The target was a 5-hydroxyisourate hydrolase-like protein (isoform X2) from Acipenseroidei, the sturgeons and paddlefishes. Its site lay mainly on beta strands and adjoining loops, offering exposed backbone, small nonpolar surfaces and several charged side chains.

Target sequence: MTLETMTQVHRSPLTTHVLNTARGAPAANLALSLYRLEGPPNLQEWRPLTCGVTNSDGRCPDLVSPETFTAGMYKMRFETGDYWNKLGETSFYPYVEIAFNIIDPSQKYHIPLLLSQFSYSTYRGS

The binder was an antibody Fv, which began as: VH: EVQLVESGGGLVQPGGSLRLSCAASGFTFSEARMSWVRQAPGKGPEWVANIGARTGRAHYVDSVKGRFTISRDNAKNSLYLQMNSLRAEDTAVYYCARDNTHKFAFDYWGQGTLVTVSS VL: DIQMTQSPSSLSASVGDRVTVTCRASEFIGQMLNWYQQKPGKAPKVLIYAAAILLSGVPSRFSGSGSGTDFTLTISSLQPEDFATYYCQQWNPDGSTFGQGTKLEIK

Predicted complex (target, then binder):
Amino acid sequence: MTLETMTQVHRSPLTTHVLNTARGAPAANLALSLYRLEGPPNLQEWRPLTCGVTNSDGRCPDLVSPETFTAGMYKMRFETGDYWNKLGETSFYPYVEIAFNIIDPSQKYHIPLLLSQFSYSTYRGS
Amino acid sequence: EVQLVESGGGLVQPGGSLRLSCAASGFTFSEARMSWVRQAPGKGPEWVANIGARTGRAHYVDSVKGRFTISRDNAKNSLYLQMNSLRAEDTAVYYCARDNTHKFAFDYWGQGTLVTVSS
Amino acid sequence: DIQMTQSPSSLSASVGDRVTVTCRASEFIGQMLNWYQQKPGKAPKVLIYAAAILLSGVPSRFSGSGSGTDFTLTISSLQPEDFATYYCQQWNPDGSTFGQGTKLEIK
Repeated sequence: MTLETMTQVHRSPLTTHVLNTARGAPAANLALSLYRLEGPPNLQEWRPLTCGVTNSDGRCPDLVSPETFTAGMYKMRFETGDYWNKLGETSFYPYVEIAFNIIDPSQKYHIPLLLSQFSYSTYRGS
Repeated sequence: EVQLVESGGGLVQPGGSLRLSCAASGFTFSEARMSWVRQAPGKGPEWVANIGARTGRAHYVDSVKGRFTISRDNAKNSLYLQMNSLRAEDTAVYYCARDNTHKFAFDYWGQGTLVTVSS
Repeated sequence: DIQMTQSPSSLSASVGDRVTVTCRASEFIGQMLNWYQQKPGKAPKVLIYAAAILLSGVPSRFSGSGSGTDFTLTISSLQPEDFATYYCQQWNPDGSTFGQGTKLEIK
């Protein structure tokens, strides 16, 4: 078993990076969760897939494995209100949810969150 | 204040049936995913079944499939577990638990109701 | 099925001690791991979710760590009310699996 083989088993095709733009720093210890929309067209529900917490670099490695990442509509939920409350501040946003479509699950997707107390933005990277 | 109160436990013969109920209050029951979790004497907890809030879709641990049925009545804020063809190994305290889908954890539990299956 | 193995099965410690309990999953589960405390005659109570996040009202002496398959619960300075049985749990929307438990006893 090679080191390269072990590192590839844990690579996530879906990544995020949370940055606190008000402080110019990564947002550490921010809880997040991932869902996929499932069910027939008239009775769809967000199925929870995984959760995690951002590390000191504002990243959450190992969100999904390549084996379980399939095409569909996804939603990532960030507990931004709790994050700001731990810092002794109040966010206008109690949480942030970012929905996105995955057409080709063999590719890599980066969904960052840039946040302040009164603003957030995201974009699709790779 | 979130409260979950189980009822319906008791002593029953092998092969018998029992229906457990759980009365919920202090949260919007119709939006909450719910589980039954049991704990045999001297053992750790074992998840038994869950039921979705909106879809009513149910899942079961393999050892109870075909014998147990989880259901809910959102108008009555109530969760149920119909247990048929009971066996000695089903003896346990049965807990009603709220399955928080943002924390992915059972964040509230009732105090449990004891089911004893014995000849 | 995902199997959760805790160690040790029991542990004796004194007030003020630092205590660690481990939990190992039979396959990769990311950070979808919870820790529960159970006192005799009571239902389990969740302390930590997502491997490391304390629920509101849980004392800061409790901490969780780990990702993938290996997880640790730590109590940094044991208090009298911490003597209980601790369970890890792998959460899954189609069903969950608990560890066998670690009983923490006063020395």

All structures and outcomes here were computed rather than measured. Numbering is sequential along each chain, with binder residues marked VH or VL and unmarked residues belonging to the target.

At the start, CDR-H3 lay across the strands near Y35 and P48, and CDR-H2 reached E45. CDR-L3 met R47 and P48, while CDR-L1 and CDR-L2 covered T50 to V53.

In step 1, VH H102A and VH F104V in CDR-H3 were expected to lower affinity for the target. The histidine had hydrogen-bonded to Y35 and R77, and alanine bonded only to Y35, through backbone. The phenylalanine had spanned S33, Y35, P48, T50 and C51, whereas valine reached only C51. Shrinking both rings probably left this surface poorly covered, and the starting design was retained.

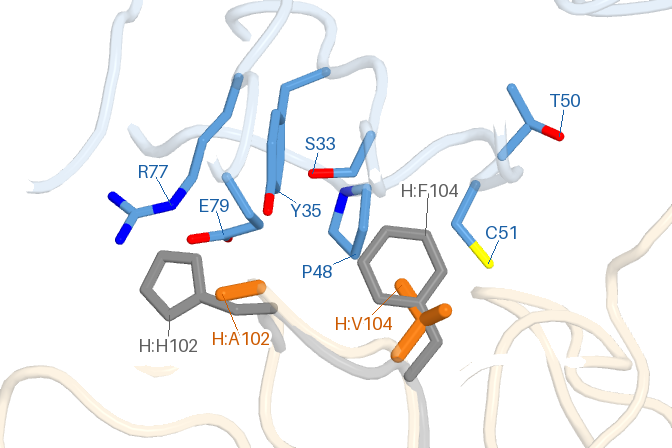
VH F104V and VH H102A, with old side chains in gray, new ones in orange, and target residues including Y35, P48, C51 and R77 in blue. Throughout, dashed lines are the polar contacts of just the one model drawn; a bond that most other predictions lack is treated as absent in the text.

In step 2, the model indicated that VL L33A in CDR-L1 and VL A52M in CDR-L2 probably boosted affinity. VL position 33 had no steady contact with either side chain, but the methionine reached V53, which alanine had not. A longer nonpolar chain covering a valine offered a plausible explanation, although the substitutions were not separated. Both entered the best design so far.

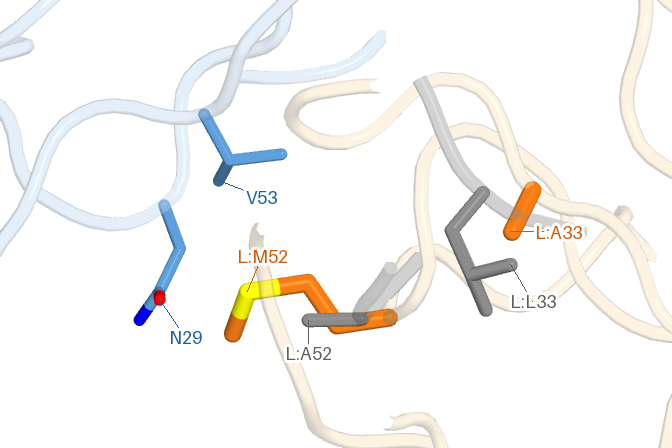
VL A52M and VL L33A, shown with target N29 and V53.

Step 3 gave a variant with VL M32R in CDR-L1 and VL P93A in CDR-L3, predicted to bind more tightly than the best design so far. Arginine kept the methionine's contact with T50 but not C51, and alanine touched R47 as well as the proline's partner, P48. Elsewhere, VL F28 met D62, VH F104 met L49, and VH T55 gained a backbone hydrogen bond to E45. These scattered gains suggested that the loops had settled differently, and both substitutions were kept.

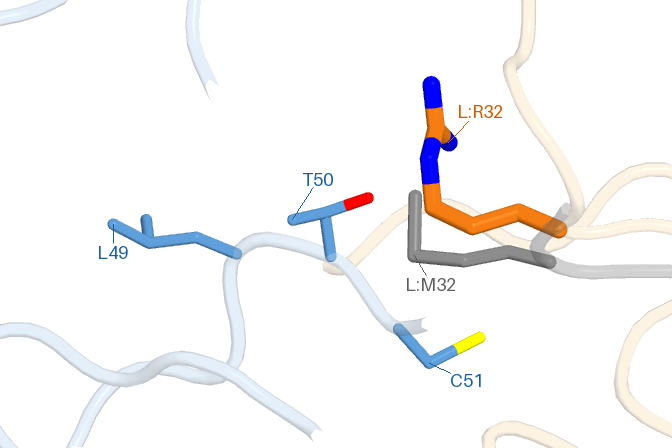
VL M32R beside target L49, T50 and C51.

In step 4, VH R33P in CDR-H1 and VL M52I were expected to leave affinity intact. The arginine had only grazed P48, so little was lost when proline made no steady contact. Isoleucine rested on V53 as methionine had, suggesting that either nonpolar chain served. VH F104 lost its contact with Y35, and the pair was not carried forward.

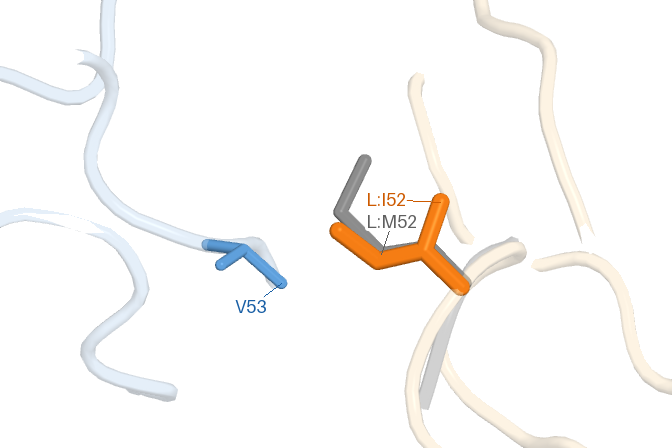
VL M52I beside target V53.

In step 5, VH A53R in CDR-H2 and VL Q31R in CDR-L1 probably lowered affinity, according to the model. VH position 53 kept its backbone bond to E45, but VH T55 lost its hold on that residue. The glutamine had lain against G52 and hydrogen-bonded to the backbone of V53, whereas arginine only skimmed the area. Either disruption could have explained the result, and both substitutions were dropped.

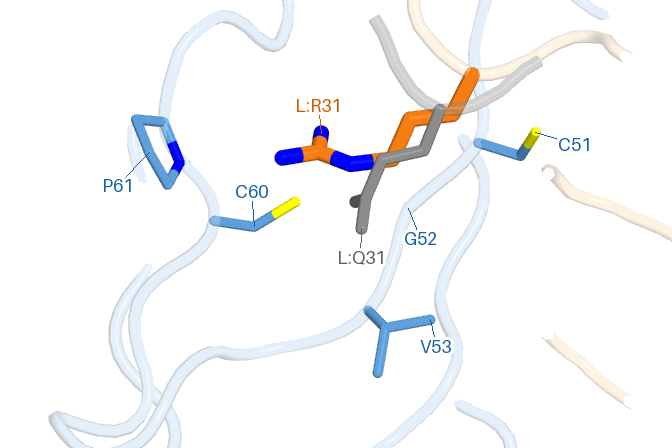
VL Q31R with target C51, G52, V53, C60 and P61.

Step 6 produced the CDR-H2 variant with VH A53F and VH R54K, predicted to bind about as tightly as the best design so far. Both old residues had made backbone hydrogen bonds to E45. Phenylalanine merely brushed it, while lysine still lay against it. Those bonds appeared dispensable, perhaps because VH T55 still held E45. Neither substitution was kept.

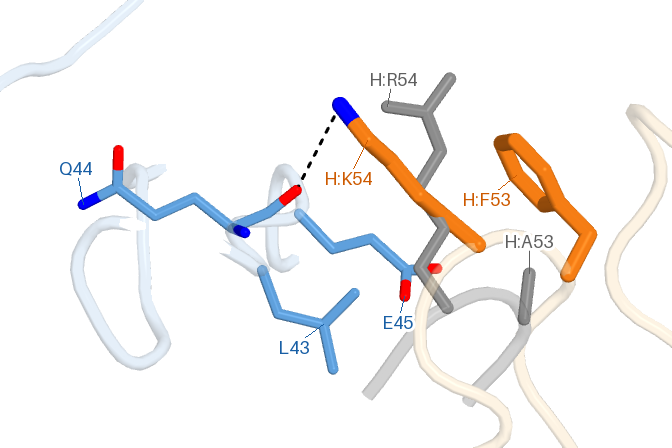
VH A53F and VH R54K near target L43, Q44 and E45.

In step 7, VH T55S and VH R57I in CDR-H2 were expected to preserve affinity. Serine, which shares threonine's hydroxyl, still hydrogen-bonded to E45, and its backbone now paired with that of L43. Isoleucine touched E38, where arginine had lacked a steady partner, but VH F104 lost L49. The conserved hydroxyl may have made the exchange easy, and the design stayed as it was.

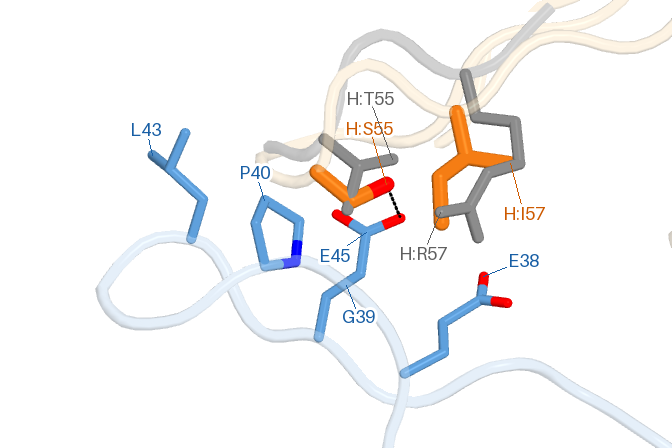
VH T55S and VH R57I with target E38, L43 and E45.

In step 8, the model indicated that VL M52H and VL D94Y, the latter in CDR-L3, probably lowered affinity sharply. Histidine still touched V53, but set a polar ring against a nonpolar side chain. Tyrosine replaced the aspartate's salt bridge to R47 with packing there and hydrogen bonds to E38 and R47, while VH T55 lost its backbone bond to E45. Polarity, bulk or lost charge could each have contributed, and the pair was discarded.

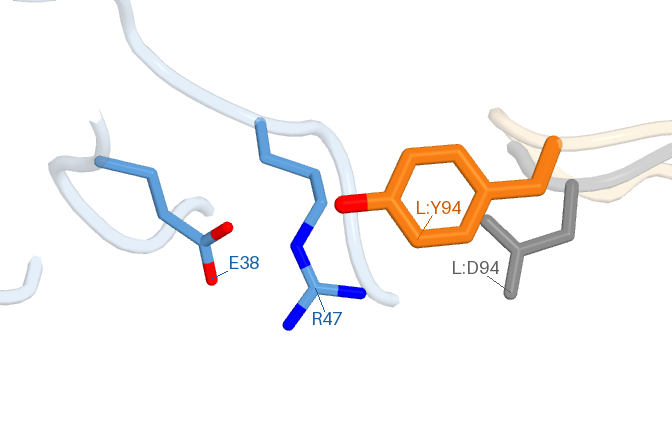
VL D94Y with target E38 and R47.

Step 9 gave the variant with VL A33L and VL A93S, predicted to bind about as tightly as the best design so far. The restored leucine again made no steady contact, hinting that VL M52 had mattered more in step 2. Where alanine had leaned on R47 and P48, serine hydrogen-bonded to R47 and the P48 backbone. Such bonds may only repay the cost of displacing water. Neither substitution was retained.

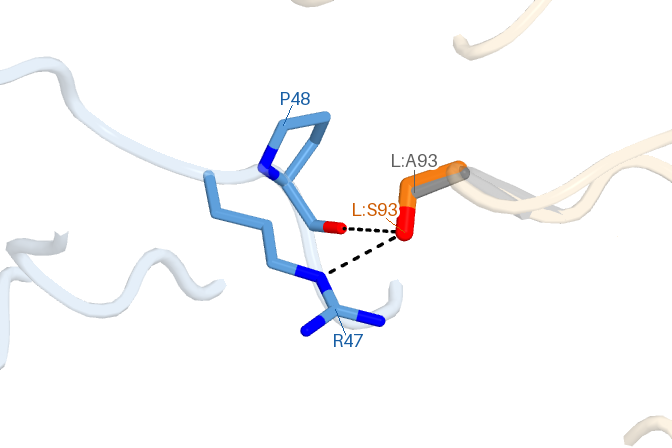
VL A93S beside target R47 and P48.

In step 10, VH T101I in CDR-H3 and VL W91F in CDR-L3 were expected to leave affinity unchanged. Isoleucine kept the backbone bond to Y35 and the contact with P48, and added packing against Y35. Phenylalanine largely gave up the tryptophan's contact with P48, while VH R33 gained salt bridges to E38 and E45. Gains and losses may have cancelled, and the pair was set aside.

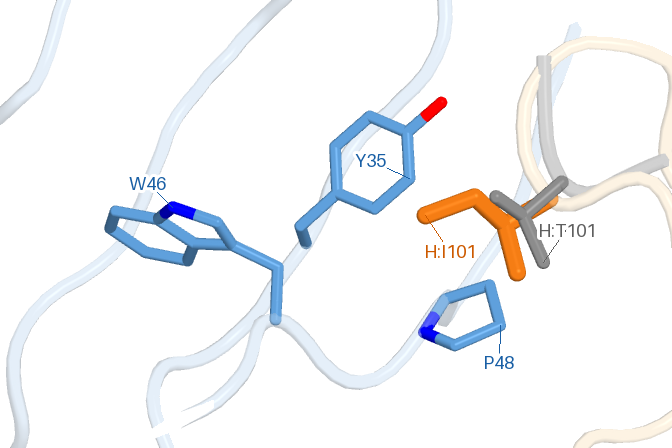
VH T101I with target Y35, W46 and P48.

In step 11, VH R33W in CDR-H1 and VL I53M in CDR-L2 probably raised affinity, by the model's estimate. Where arginine had hardly reached P48, tryptophan lay against both P48 and E45 and hydrogen-bonded to E45. Methionine kept the isoleucine's contact with V53 but not A31. VL R32 gained a hydrogen bond to T50, although VH F104 left S33 and Y35. An indole, with its broad face and NH donor, plausibly suited a proline beside a glutamate, but its effect was not isolated. Both substitutions were carried forward.

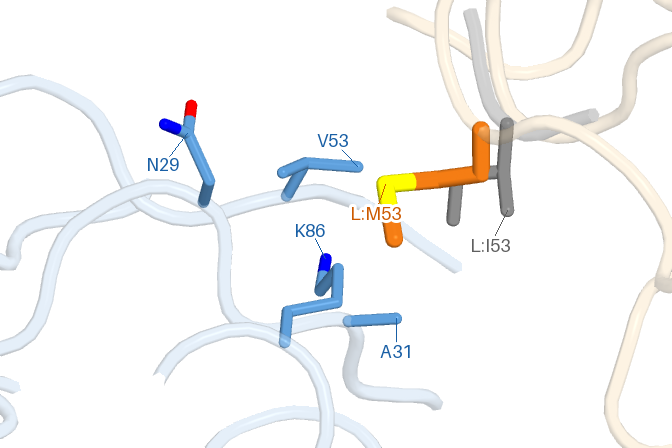
VL I53M with target N29, A31, V53 and K86.

Step 12 yielded a variant with VH S30G in CDR-H1 and VH G52A in CDR-H2, predicted to bind about as tightly as the best design so far. VH position 30 had no steady contact before or after, and alanine, like glycine, only grazed E45. VH W33 lost its packing against E45 at no evident cost. Both positions seemed peripheral, and neither substitution was adopted.

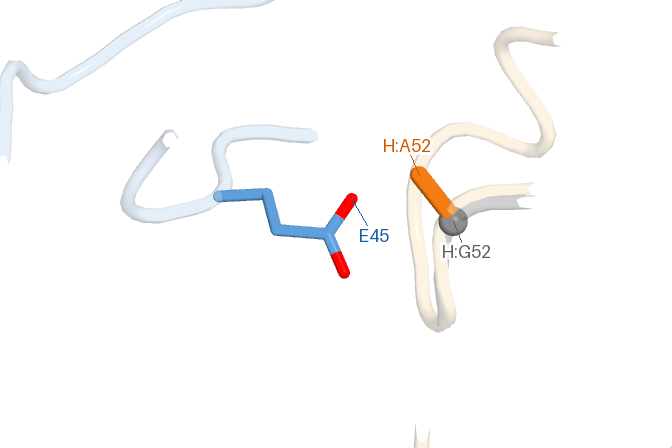
VH G52A near target E45.

In step 13, VH R54M and VH R57E were expected to leave affinity intact. Methionine kept the packing and backbone bond to E45, neither of which required a charge. VH R57 had by now formed a salt bridge with E38 while sitting near the like-charged R47, and glutamate paired with R47 instead. This mixed patch apparently accepted either charge, and the design was left unchanged.

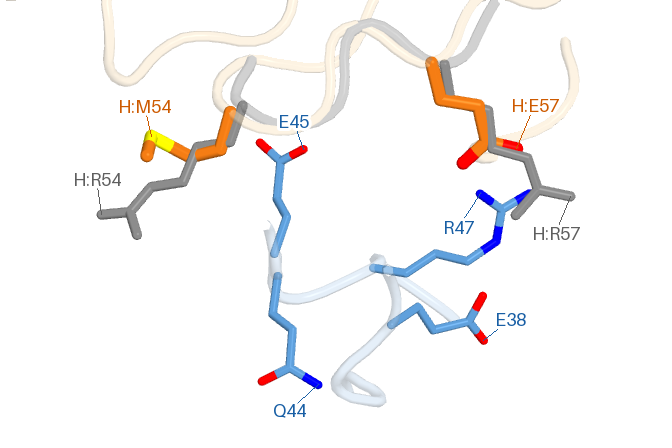
VH R54M and VH R57E with target E38, Q44, E45 and R47.

In step 14, the model suggested that VH R54K and VL R32S probably did not alter affinity. Lysine preserved the arginine's contacts with E45. Serine gave up the hydrogen bond and packing at T50 and scarcely reached C51, while VH F104 regained S33 and Y35. Either that recovery compensated or VL R32 contributed little. The pair was not kept.

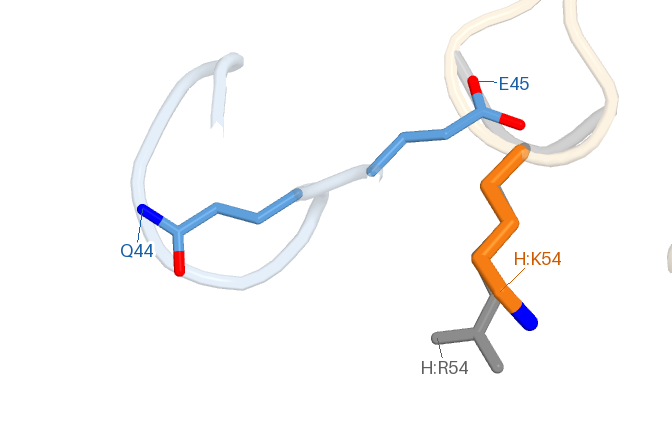
VH R54K beside target Q44 and E45.

Step 15 gave the variant with VH F104Y and VL R32I, predicted to bind less tightly than the best design so far. Tyrosine kept the phenylalanine's contacts, touched S33 and hydrogen-bonded to the backbone of L34, L49 and T50. Isoleucine stayed against T50 and C51 without the arginine's hydrogen bond, a loss tolerated in step 14. The contacts did not explain the decline, although burying a hydroxyl may have been costly. Both substitutions were dropped.

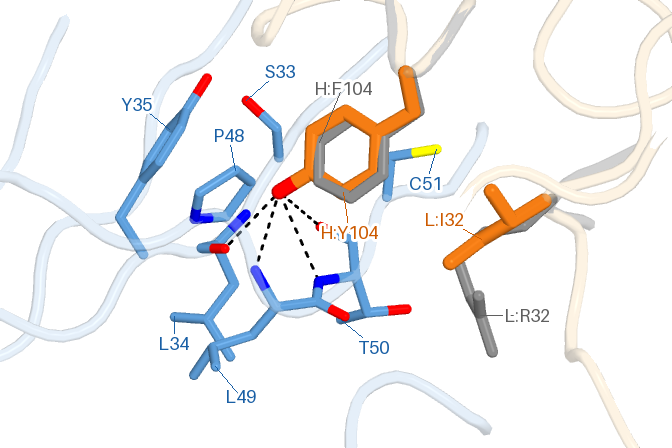
VH F104Y and VL R32I with target S33 to Y35 and P48 to C51.

In step 16, VH G52L and VL D94A were expected to maintain affinity. Leucine settled against E45, which glycine had only grazed. Alanine lost the salt bridge to R47, and VL R32 lost its bond to T50. The bridge therefore seemed dispensable or replaceable, so its loss alone was an unlikely explanation for step 8. Neither substitution was carried forward.

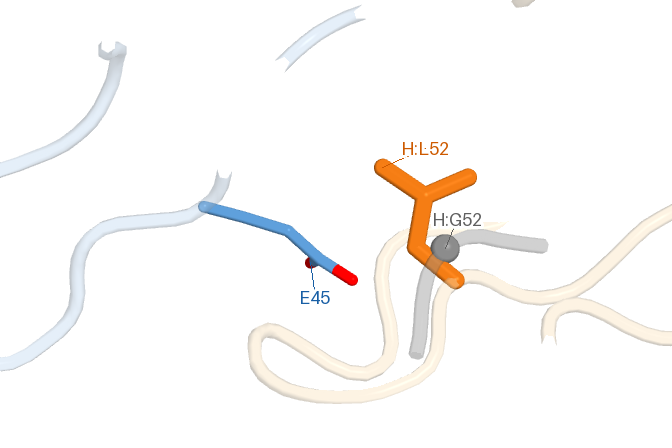
VH G52L beside target E45.

In step 17, VH T101A and VL M52P probably lowered affinity greatly, according to the model. Alanine kept the backbone bond to Y35 but lost P48, and proline still touched V53. VL R32 lost its bond to T50, and VL A93 left R47. These changes seemed modest for so large a drop, so proline may also have strained the CDR-L2 backbone. The pair was discarded.

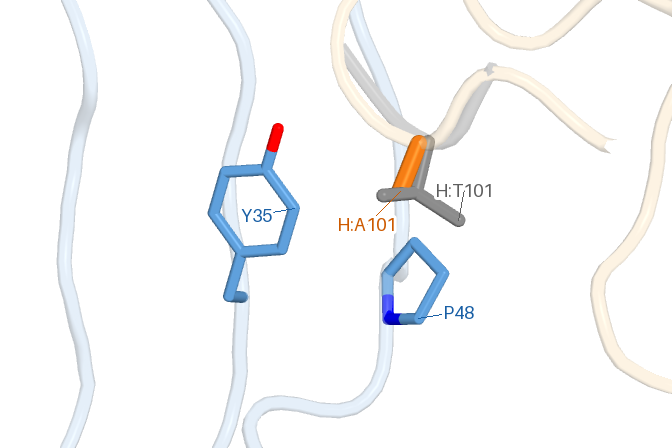
VH T101A with target Y35 and P48.

The best design overall came from step 11 and was predicted to bind far better than the start, with a confidently modelled interface. It carried VH R33W together with VL M32R, VL L33A, VL A52M, VL I53M and VL P93A.

Final sequence: VH: EVQLVESGGGLVQPGGSLRLSCAASGFTFSEAWMSWVRQAPGKGPEWVANIGARTGRAHYVDSVKGRFTISRDNAKNSLYLQMNSLRAEDTAVYYCARDNTHKFAFDYWGQGTLVTVSS VL: DIQMTQSPSSLSASVGDRVTVTCRASEFIGQRANWYQQKPGKAPKVLIYAAMMLLSGVPSRFSGSGSGTDFTLTISSLQPEDFATYYCQQWNADGSTFGQGTKLEIK

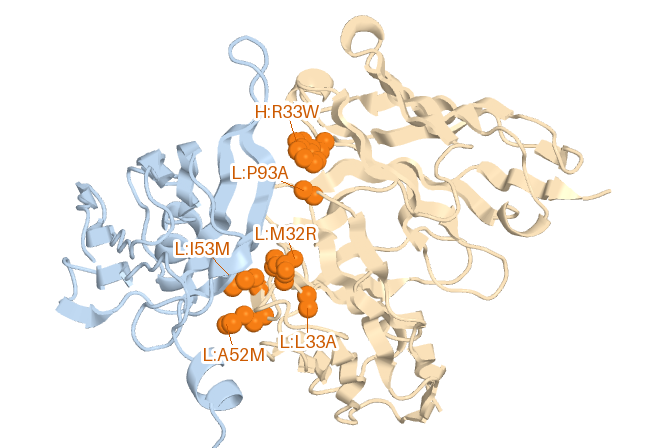
The whole final complex, with the target in pale blue, the binder in pale orange and side chains that differ from the start as orange spheres.

The predictions favored a binder that covered the strand from E45 to V53. At the center, they favored phenylalanine at VH 104 over P48 to C51, with VH H102 against R77 and a threonine or isoleucine at VH 101 reaching P48 while bonding to Y35 through backbone. Toward E45, the favored design had tryptophan at VH 33 and a small hydroxyl side chain at VH 55, with a small residue at VL 93 beside R47. Toward V53, it had glutamine at VL 31 for the target backbone and nonpolar chains, such as methionine or isoleucine, at VL 52 and VL 53. Charge seemed negotiable at VH 54, VH 57, VL 32 and VL 94.

Because substitutions came in pairs, each preference remained an inference. With that caution, the predictions argued against shrinking the CDR-H3 rings, pairing tyrosine at VH 104 with isoleucine at VL 32, placing arginines at VL 31 and VH 53, putting histidine or proline at VL 52, or putting tyrosine at VL 94. They tended to favor well-fitted nonpolar coverage, while extra hydrogen bonds alone brought no reliable gain.